The target is a DUF4339 domain-containing protein from a Planctomycetaceae bacterium, possibly a single domain of it. Its site combines strands, a loop and part of a helix, mixing basic side chains with hydrophobic ones.

Target sequence: MKGTGMSTDWFFIGRAGFFRRKKAIGPLSETEVLSRIDAGEILPQTLMRSEKKTRDRWVEMKKVGPAFAHFQKLQEEKQGEAT

Starting nanobody (VHH): EVQLVESGGGLVQPGGSLRLSCTASGMIFSNNLMGWYRQAPGNQRELAATISSNGRINYADSVKGRFTISRDKNTVYLQMNSLKPEDTAVYYCHLIAIYRNGDVDEYWGQGTQVTVSS

Co-folded model of the target and the binder:
Amino acid sequence: MKGTGMSTDWFFIGRAGFFRRKKAIGPLSETEVLSRIDAGEILPQTLMRSEKKTRDRWVEMKKVGPAFAHFQKLQEEKQGEAT
Amino acid sequence: EVQLVESGGGLVQPGGSLRLSCTASGMIFSNNLMGWYRQAPGNQRELAATISSNGRINYADSVKGRFTISRDKNTVYLQMNSLKPEDTAVYYCHLIAIYRNGDVDEYWGQGTQVTVSS
């Protein structure tokens, strides 16, 4: 993917492919991470890693500020729609 | 296949210490993440501490400063100091082996009970 100069190389541990095997999925841009959150593929406990943003540590999505904020906004929208 | 063998759990008073260990037997790839998750009754399983094969460490906020994770090749240790009743849980050893093609093998231990009570 051609990114801006501010793109990161995110990976997450999730399931992919026909058999839904566990994989380290990436590299992803920040925009792609948000799309995967929208799709329910990245959850608060999903392990994520970025060379620059997490210094190559695997951390849960809930510890990644912008990603968790996006997830929380999505949850608030779902509760409003369920009413 | 890889097996995880845990030890070190038990009953301890508040303020006490325990040391958990977990050995991965069998073939293990050089790129991996080992660590500990815990689950109290009625709660979701939560990450406590992880350490990668290249030494990158991560702690949950609830244990930072009290727990220390370390490893020696295929054995991971969790030193738990200043234990509190809220640390009571089943602690599971966890291993993720990460292949060059992105495939992942994930392994869990059987769990060891840690109970902090007076």

Nothing here is measured: structures and binding effects alike are computational predictions. Numbering is sequential along each chain, with no antibody scheme. Substitutions are always in the binder, and each variant is made from and compared with the incumbent, the best design so far.

## Tyrosine in CDR3

Is predicted binding enhanced by D103Y? No, it is essentially unaltered, and the starting design remains the incumbent. D103 forms a salt bridge with target K23, whereas tyrosine lies against target R21 and K23. Packing along these long side chains may make up for the lost charge pair.

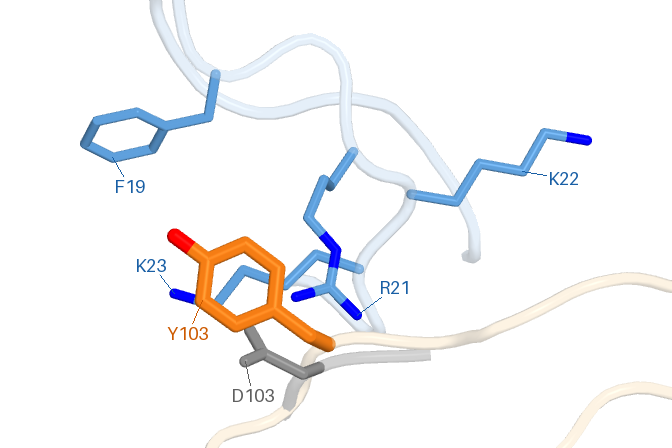
D103Y beside target F19, R21, K22 and K23, with the old side chain gray, the new one orange and target residues blue. These views use one predicted model apiece and draw its polar contacts as dashes; the text goes by what most predictions agree on, which may be fewer bonds.

## Arginine and proline

Does L33R/E106P compromise modelled binding? Yes, severely, with no reliable pose. In the incumbent, L33 of CDR1 rests on target W58, while E106 of CDR3 packs and pairs charges with target K22. Arginine brings charge to a hydrophobic contact and proline removes an acid, so either could be responsible.

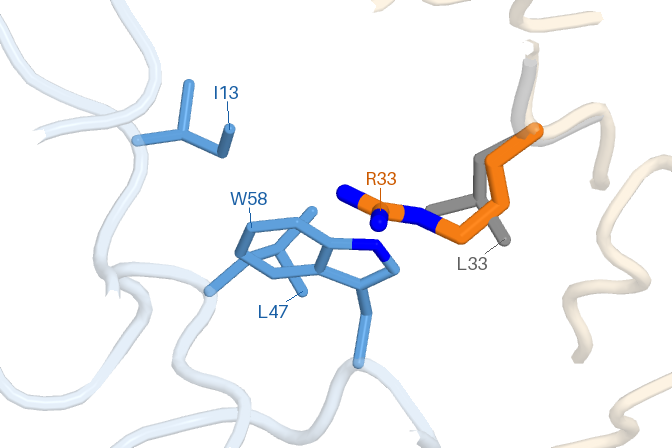
L33R on the incumbent's pose, with target I13, L47 and W58.

## Smaller side chains

How does predicted binding shift, if at all, with L33A/D103G? It shifts far downward, and the binder cannot be placed with confidence. Alanine has less reach toward target W58, and glycine offers target K23 neither charge nor side-chain packing. Their effects cannot be separated.

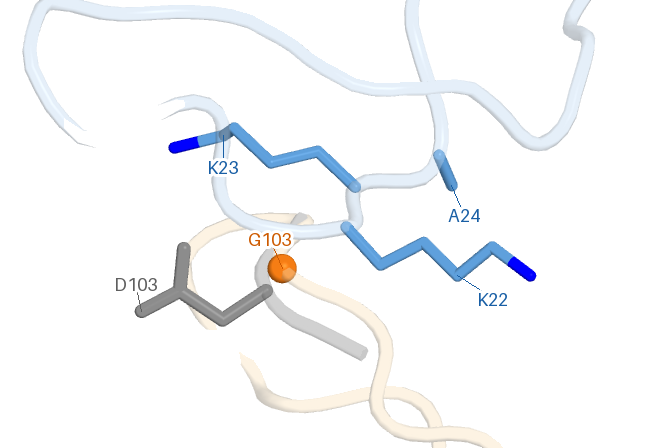
D103G on the incumbent's pose, with target K22, K23 and A24.

## Small polar residues

Which direction does computed binding move with L33N/N101T? Sharply downward, leaving the docking uncertain. N101 in CDR3 only grazes target K23, so suspicion falls on putting a polar amide where leucine meets target W58, though neither substitution is tested alone.

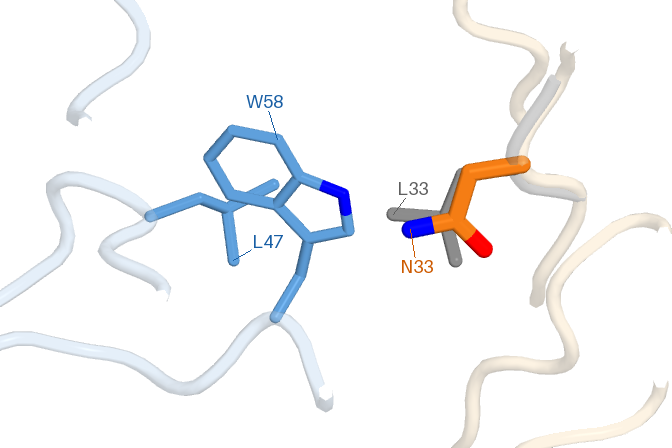
L33N on the incumbent's pose, with target L47 and W58.

## Moving a glycine

Is modelled binding enhanced by N101G/G102F? No, it is greatly diminished, with no dependable pose. The backbone of G102 hydrogen-bonds to that of target A24. A bulky ring here, with new flexibility next door, may disturb the CDR3 shape supporting that bond.

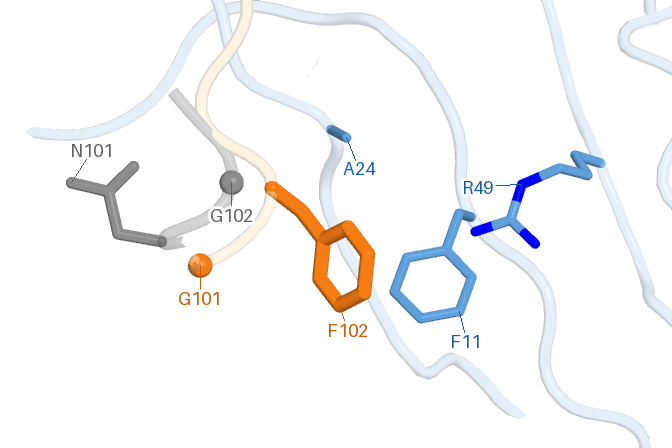
N101G/G102F on the incumbent's pose, with target F11, A24 and R49.

## CDR2 and CDR3 together

Does R56Y/G102T compromise predicted binding? Yes, heavily, and no convincing complex emerges. The incumbent's R56, in CDR2, lies against target R57. Tyrosine might alter that fit, or β-branched threonine might strain the backbone facing target A24.

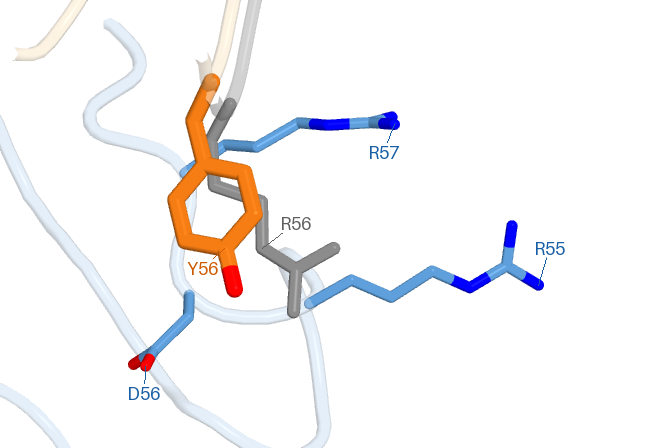
R56Y with target R55, D56 and R57.

## Tryptophan and lysine

How does computed binding shift with D103W/V104K? It shifts downward, and the binder docks differently. In the incumbent, D103 pairs with target K23, while V104 bonds backbone to backbone with target K22 and nestles against K22, K23 and A24.

Now W103 lies on target R15 and R20, and K104 forms a salt bridge with target E41 but sits near the like charge of target R36. These contacts apparently fail to replace the original strand pairing.

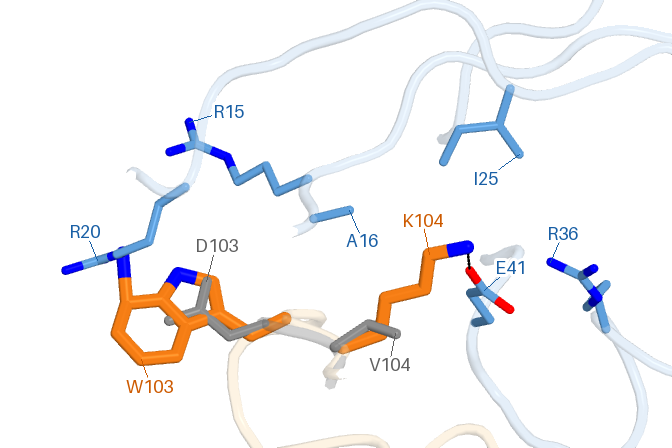
D103W/V104K with target R15, A16, R20, I25, R36 and E41, the old binder laid onto the new pose.

## Neighbors in CDR2

Which direction does predicted binding move with I57V/N58H? Downward. Binder position 57 only brushes target R57 either way. N58 skims target R57, W58 and V59, while histidine packs on V59. The contacts do not explain the decline.

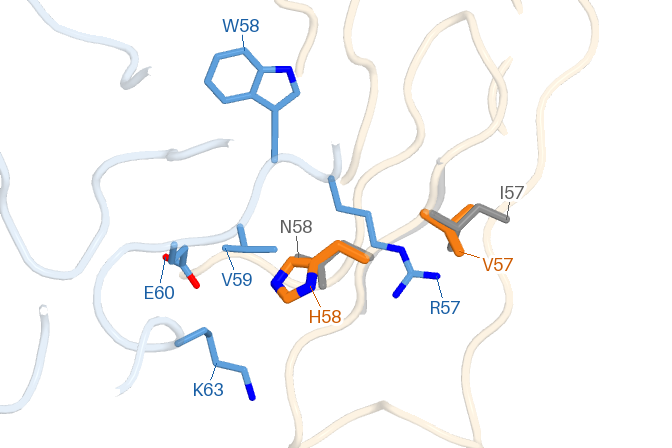
I57V/N58H with target R57, W58, V59, E60 and K63.

## Aromatic rings

Is computed binding enhanced by L33F/G102W? No, it is much diminished, and the placement is unreliable. Phenylalanine keeps position 33 hydrophobic but may fit target W58 poorly, while tryptophan could crowd the backbone bond to target A24.

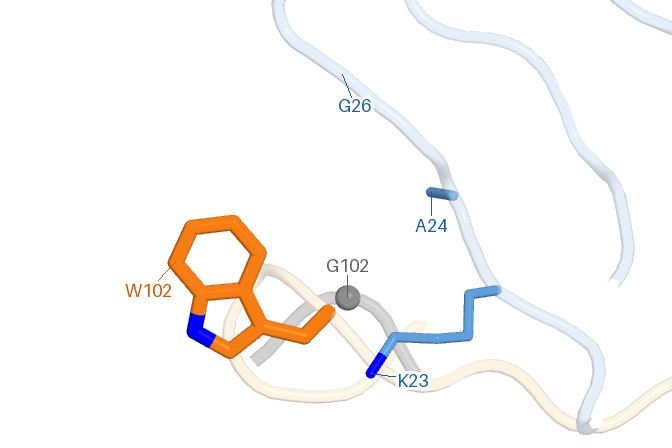
G102W on the incumbent's pose, with target K23, A24 and G26.

## Tyrosine and aspartate

Does N101Y/V104D compromise modelled binding? Yes, badly, with no trustworthy pose. An acid might seem suited to target K22 and K23, but V104 supplies nonpolar packing and favors strand geometry, and aspartate does both poorly. Tyrosine at the lightly engaged position 101 may also contribute.

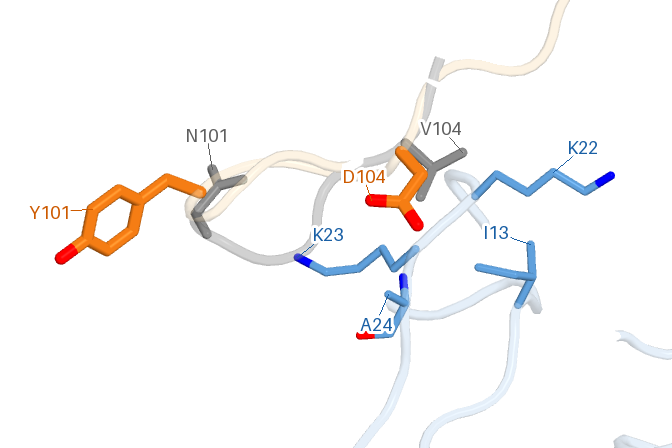
N101Y/V104D on the incumbent's pose, with target I13, K22, K23 and A24.

## Histidine and proline

How does predicted binding shift with N101H/E106P? It falls steeply, and the docking is unresolved. N101 has little contact to lose, whereas proline removes the charge that pairs with target K22 and constrains the backbone. Both E106P variants fare poorly, which implicates that substitution without isolating it.

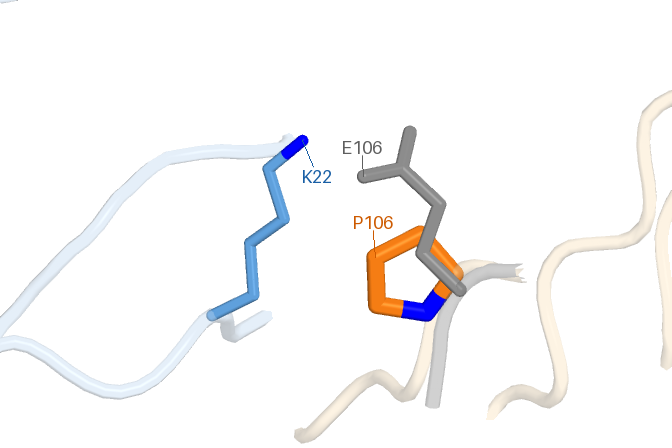
E106P on the incumbent's pose, with target K22.

## Proline at 104

Which direction does modelled binding move with V104P? Far downward, with no credible pose. Valine's backbone hydrogen-bonds to target K22. Proline lacks an amide hydrogen and fits strands poorly, so it probably disrupts that pairing.

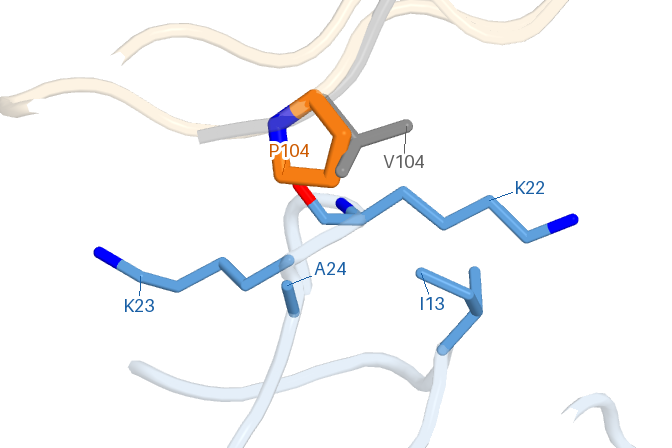
V104P on the incumbent's pose, with target I13, K22, K23 and A24.

## Histidine and tryptophan

Is predicted binding enhanced by R56H/I98W? No, it is strongly diminished, and the complex is uncertain. The binder's R56 contacts target R57, and I98 in CDR3 contacts target W58. Histidine may lack the reach, or tryptophan may be too large.

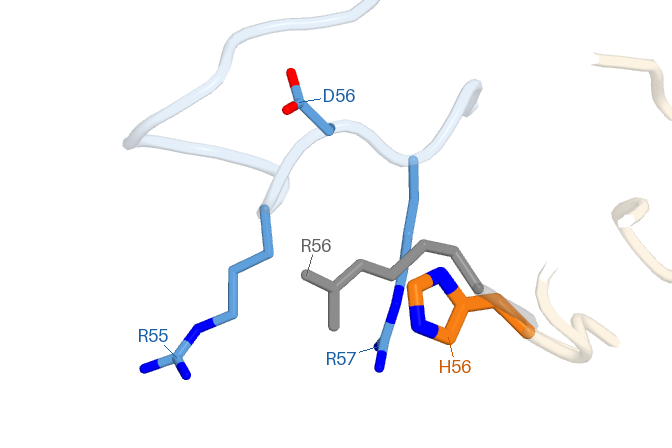
R56H with target R55, D56 and R57.

## Reversing a charge

Does D103K compromise computed binding? Yes, drastically, leaving no secure pose. Lysine puts a positive charge where aspartate pairs with target K23. Since neutral tyrosine is tolerated, repulsion is a likelier cause than the missing salt bridge alone.

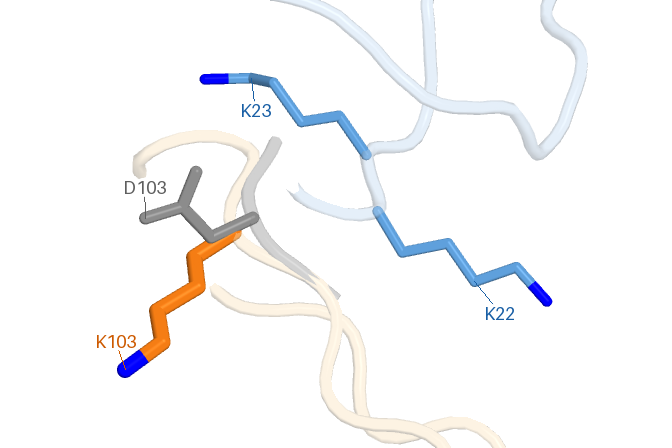
D103K on the incumbent's pose, with target K22 and K23.

## Asparagine at 102

How does predicted binding shift with G102N? It shifts upward, and this variant becomes the incumbent. N102 keeps the backbone bond to target A24 and adds packing against it, although E106 stops packing on target K22. Asparagine readily adopts backbone angles otherwise typical of glycine, so it may preserve the loop's shape more easily than phenylalanine, threonine or tryptophan.

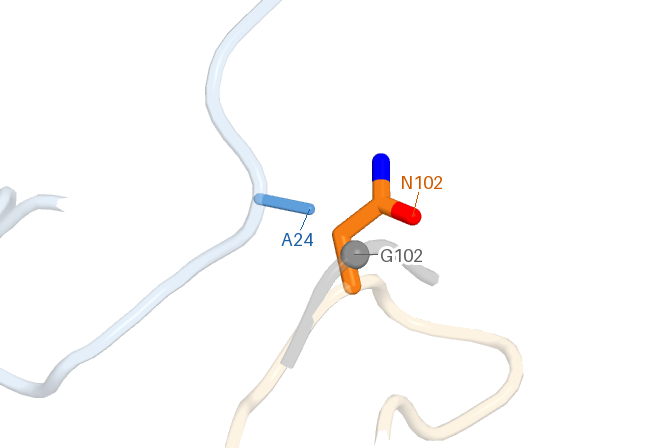
G102N with target A24.

## Hydrophobic exchanges in CDR3

Which direction does computed binding move with I96L/I98F? Upward, and both substitutions join G102N in the incumbent. I96 grazes target L47, and leucine also grazes target I13. F98 retains the contact with target W58 and extends to I13, while E106 again packs on target K22. Fuller coverage of the hydrophobic patch plausibly helps, though the credit belongs to the pair.

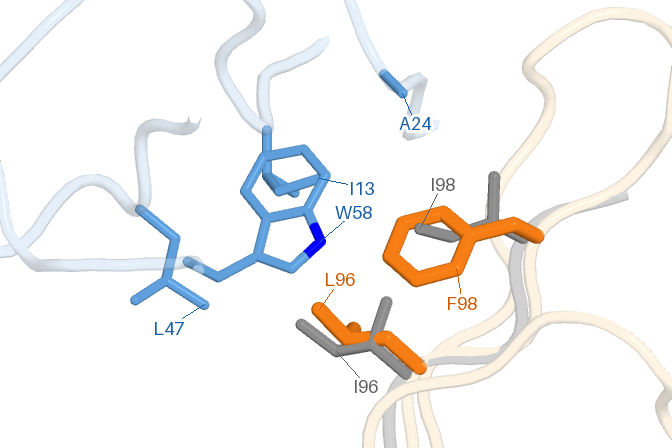
I96L/I98F with target I13, A24, L47 and W58.

## Polar exchanges in CDR2

Is modelled binding enhanced by T50N/N58D? Yes, and both substitutions are carried forward. T50 only brushes target W58, whereas asparagine hydrogen-bonds to its backbone. N58 skims target W58 and V59, whereas aspartate packs on V59 and forms salt bridges with target R57 and K63.

Elsewhere, the binder's D61 loses its salt bridge to target K63, Y59 gains a backbone hydrogen bond to that lysine, and D103 packs on target R21. Better polar matching is a likely explanation, but neither substitution is isolated.

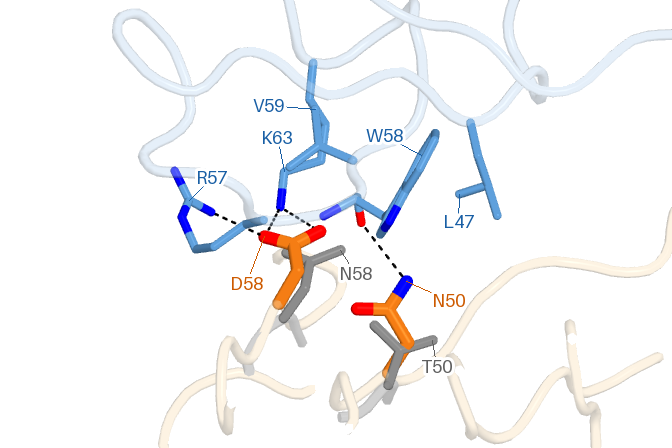
T50N/N58D with target L47, R57, W58, V59 and K63.

## What the target wants

The best design overall carries T50N/N58D/I96L/I98F/G102N. Its modelled interface is confident, and it is predicted to bind far better than the start.

Final sequence: EVQLVESGGGLVQPGGSLRLSCTASGMIFSNNLMGWYRQAPGNQRELAANISSNGRIDYADSVKGRFTISRDKNTVYLQMNSLKPEDTAVYYCHLLAFYRNNDVDEYWGQGTQVTVSS

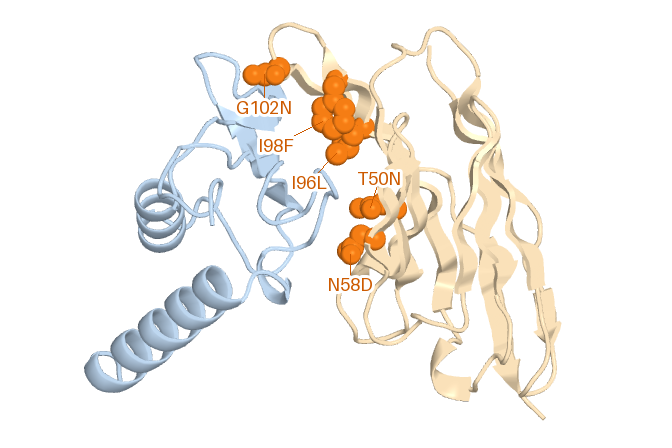
The whole final complex, with the target pale blue, the binder pale orange and side chains that differ from the start as orange spheres.

The predictions favor a CDR3 that pairs backbones with target K22 and A24, using compact asparagine at binder position 102 and nonpolar, strand-forming valine at 104. Acids complement the surrounding basic residues: the binder's D103 pairs with target R21 and K23, D105 with R21, and E106 with K22. Tyrosine also serves at 103.

They also favor hydrophobic cover for target I13 and W58, supplied by the binder's L33, L96 and F98. Along the target's loop and helix, binder N50 offers a hydrogen bond to the W58 backbone and D58 an acid for R57 and K63. Binder R56 packs on target D56 and R57, and framework L47 on target E60.

The clearest things to avoid are lysine at 103 and proline at 104. Replacing L33 or R56, or introducing large rings or threonine at 102, tryptophan at 98, charge at 104 or proline at 106, is also disfavored in the predictions, but that evidence comes only from paired substitutions.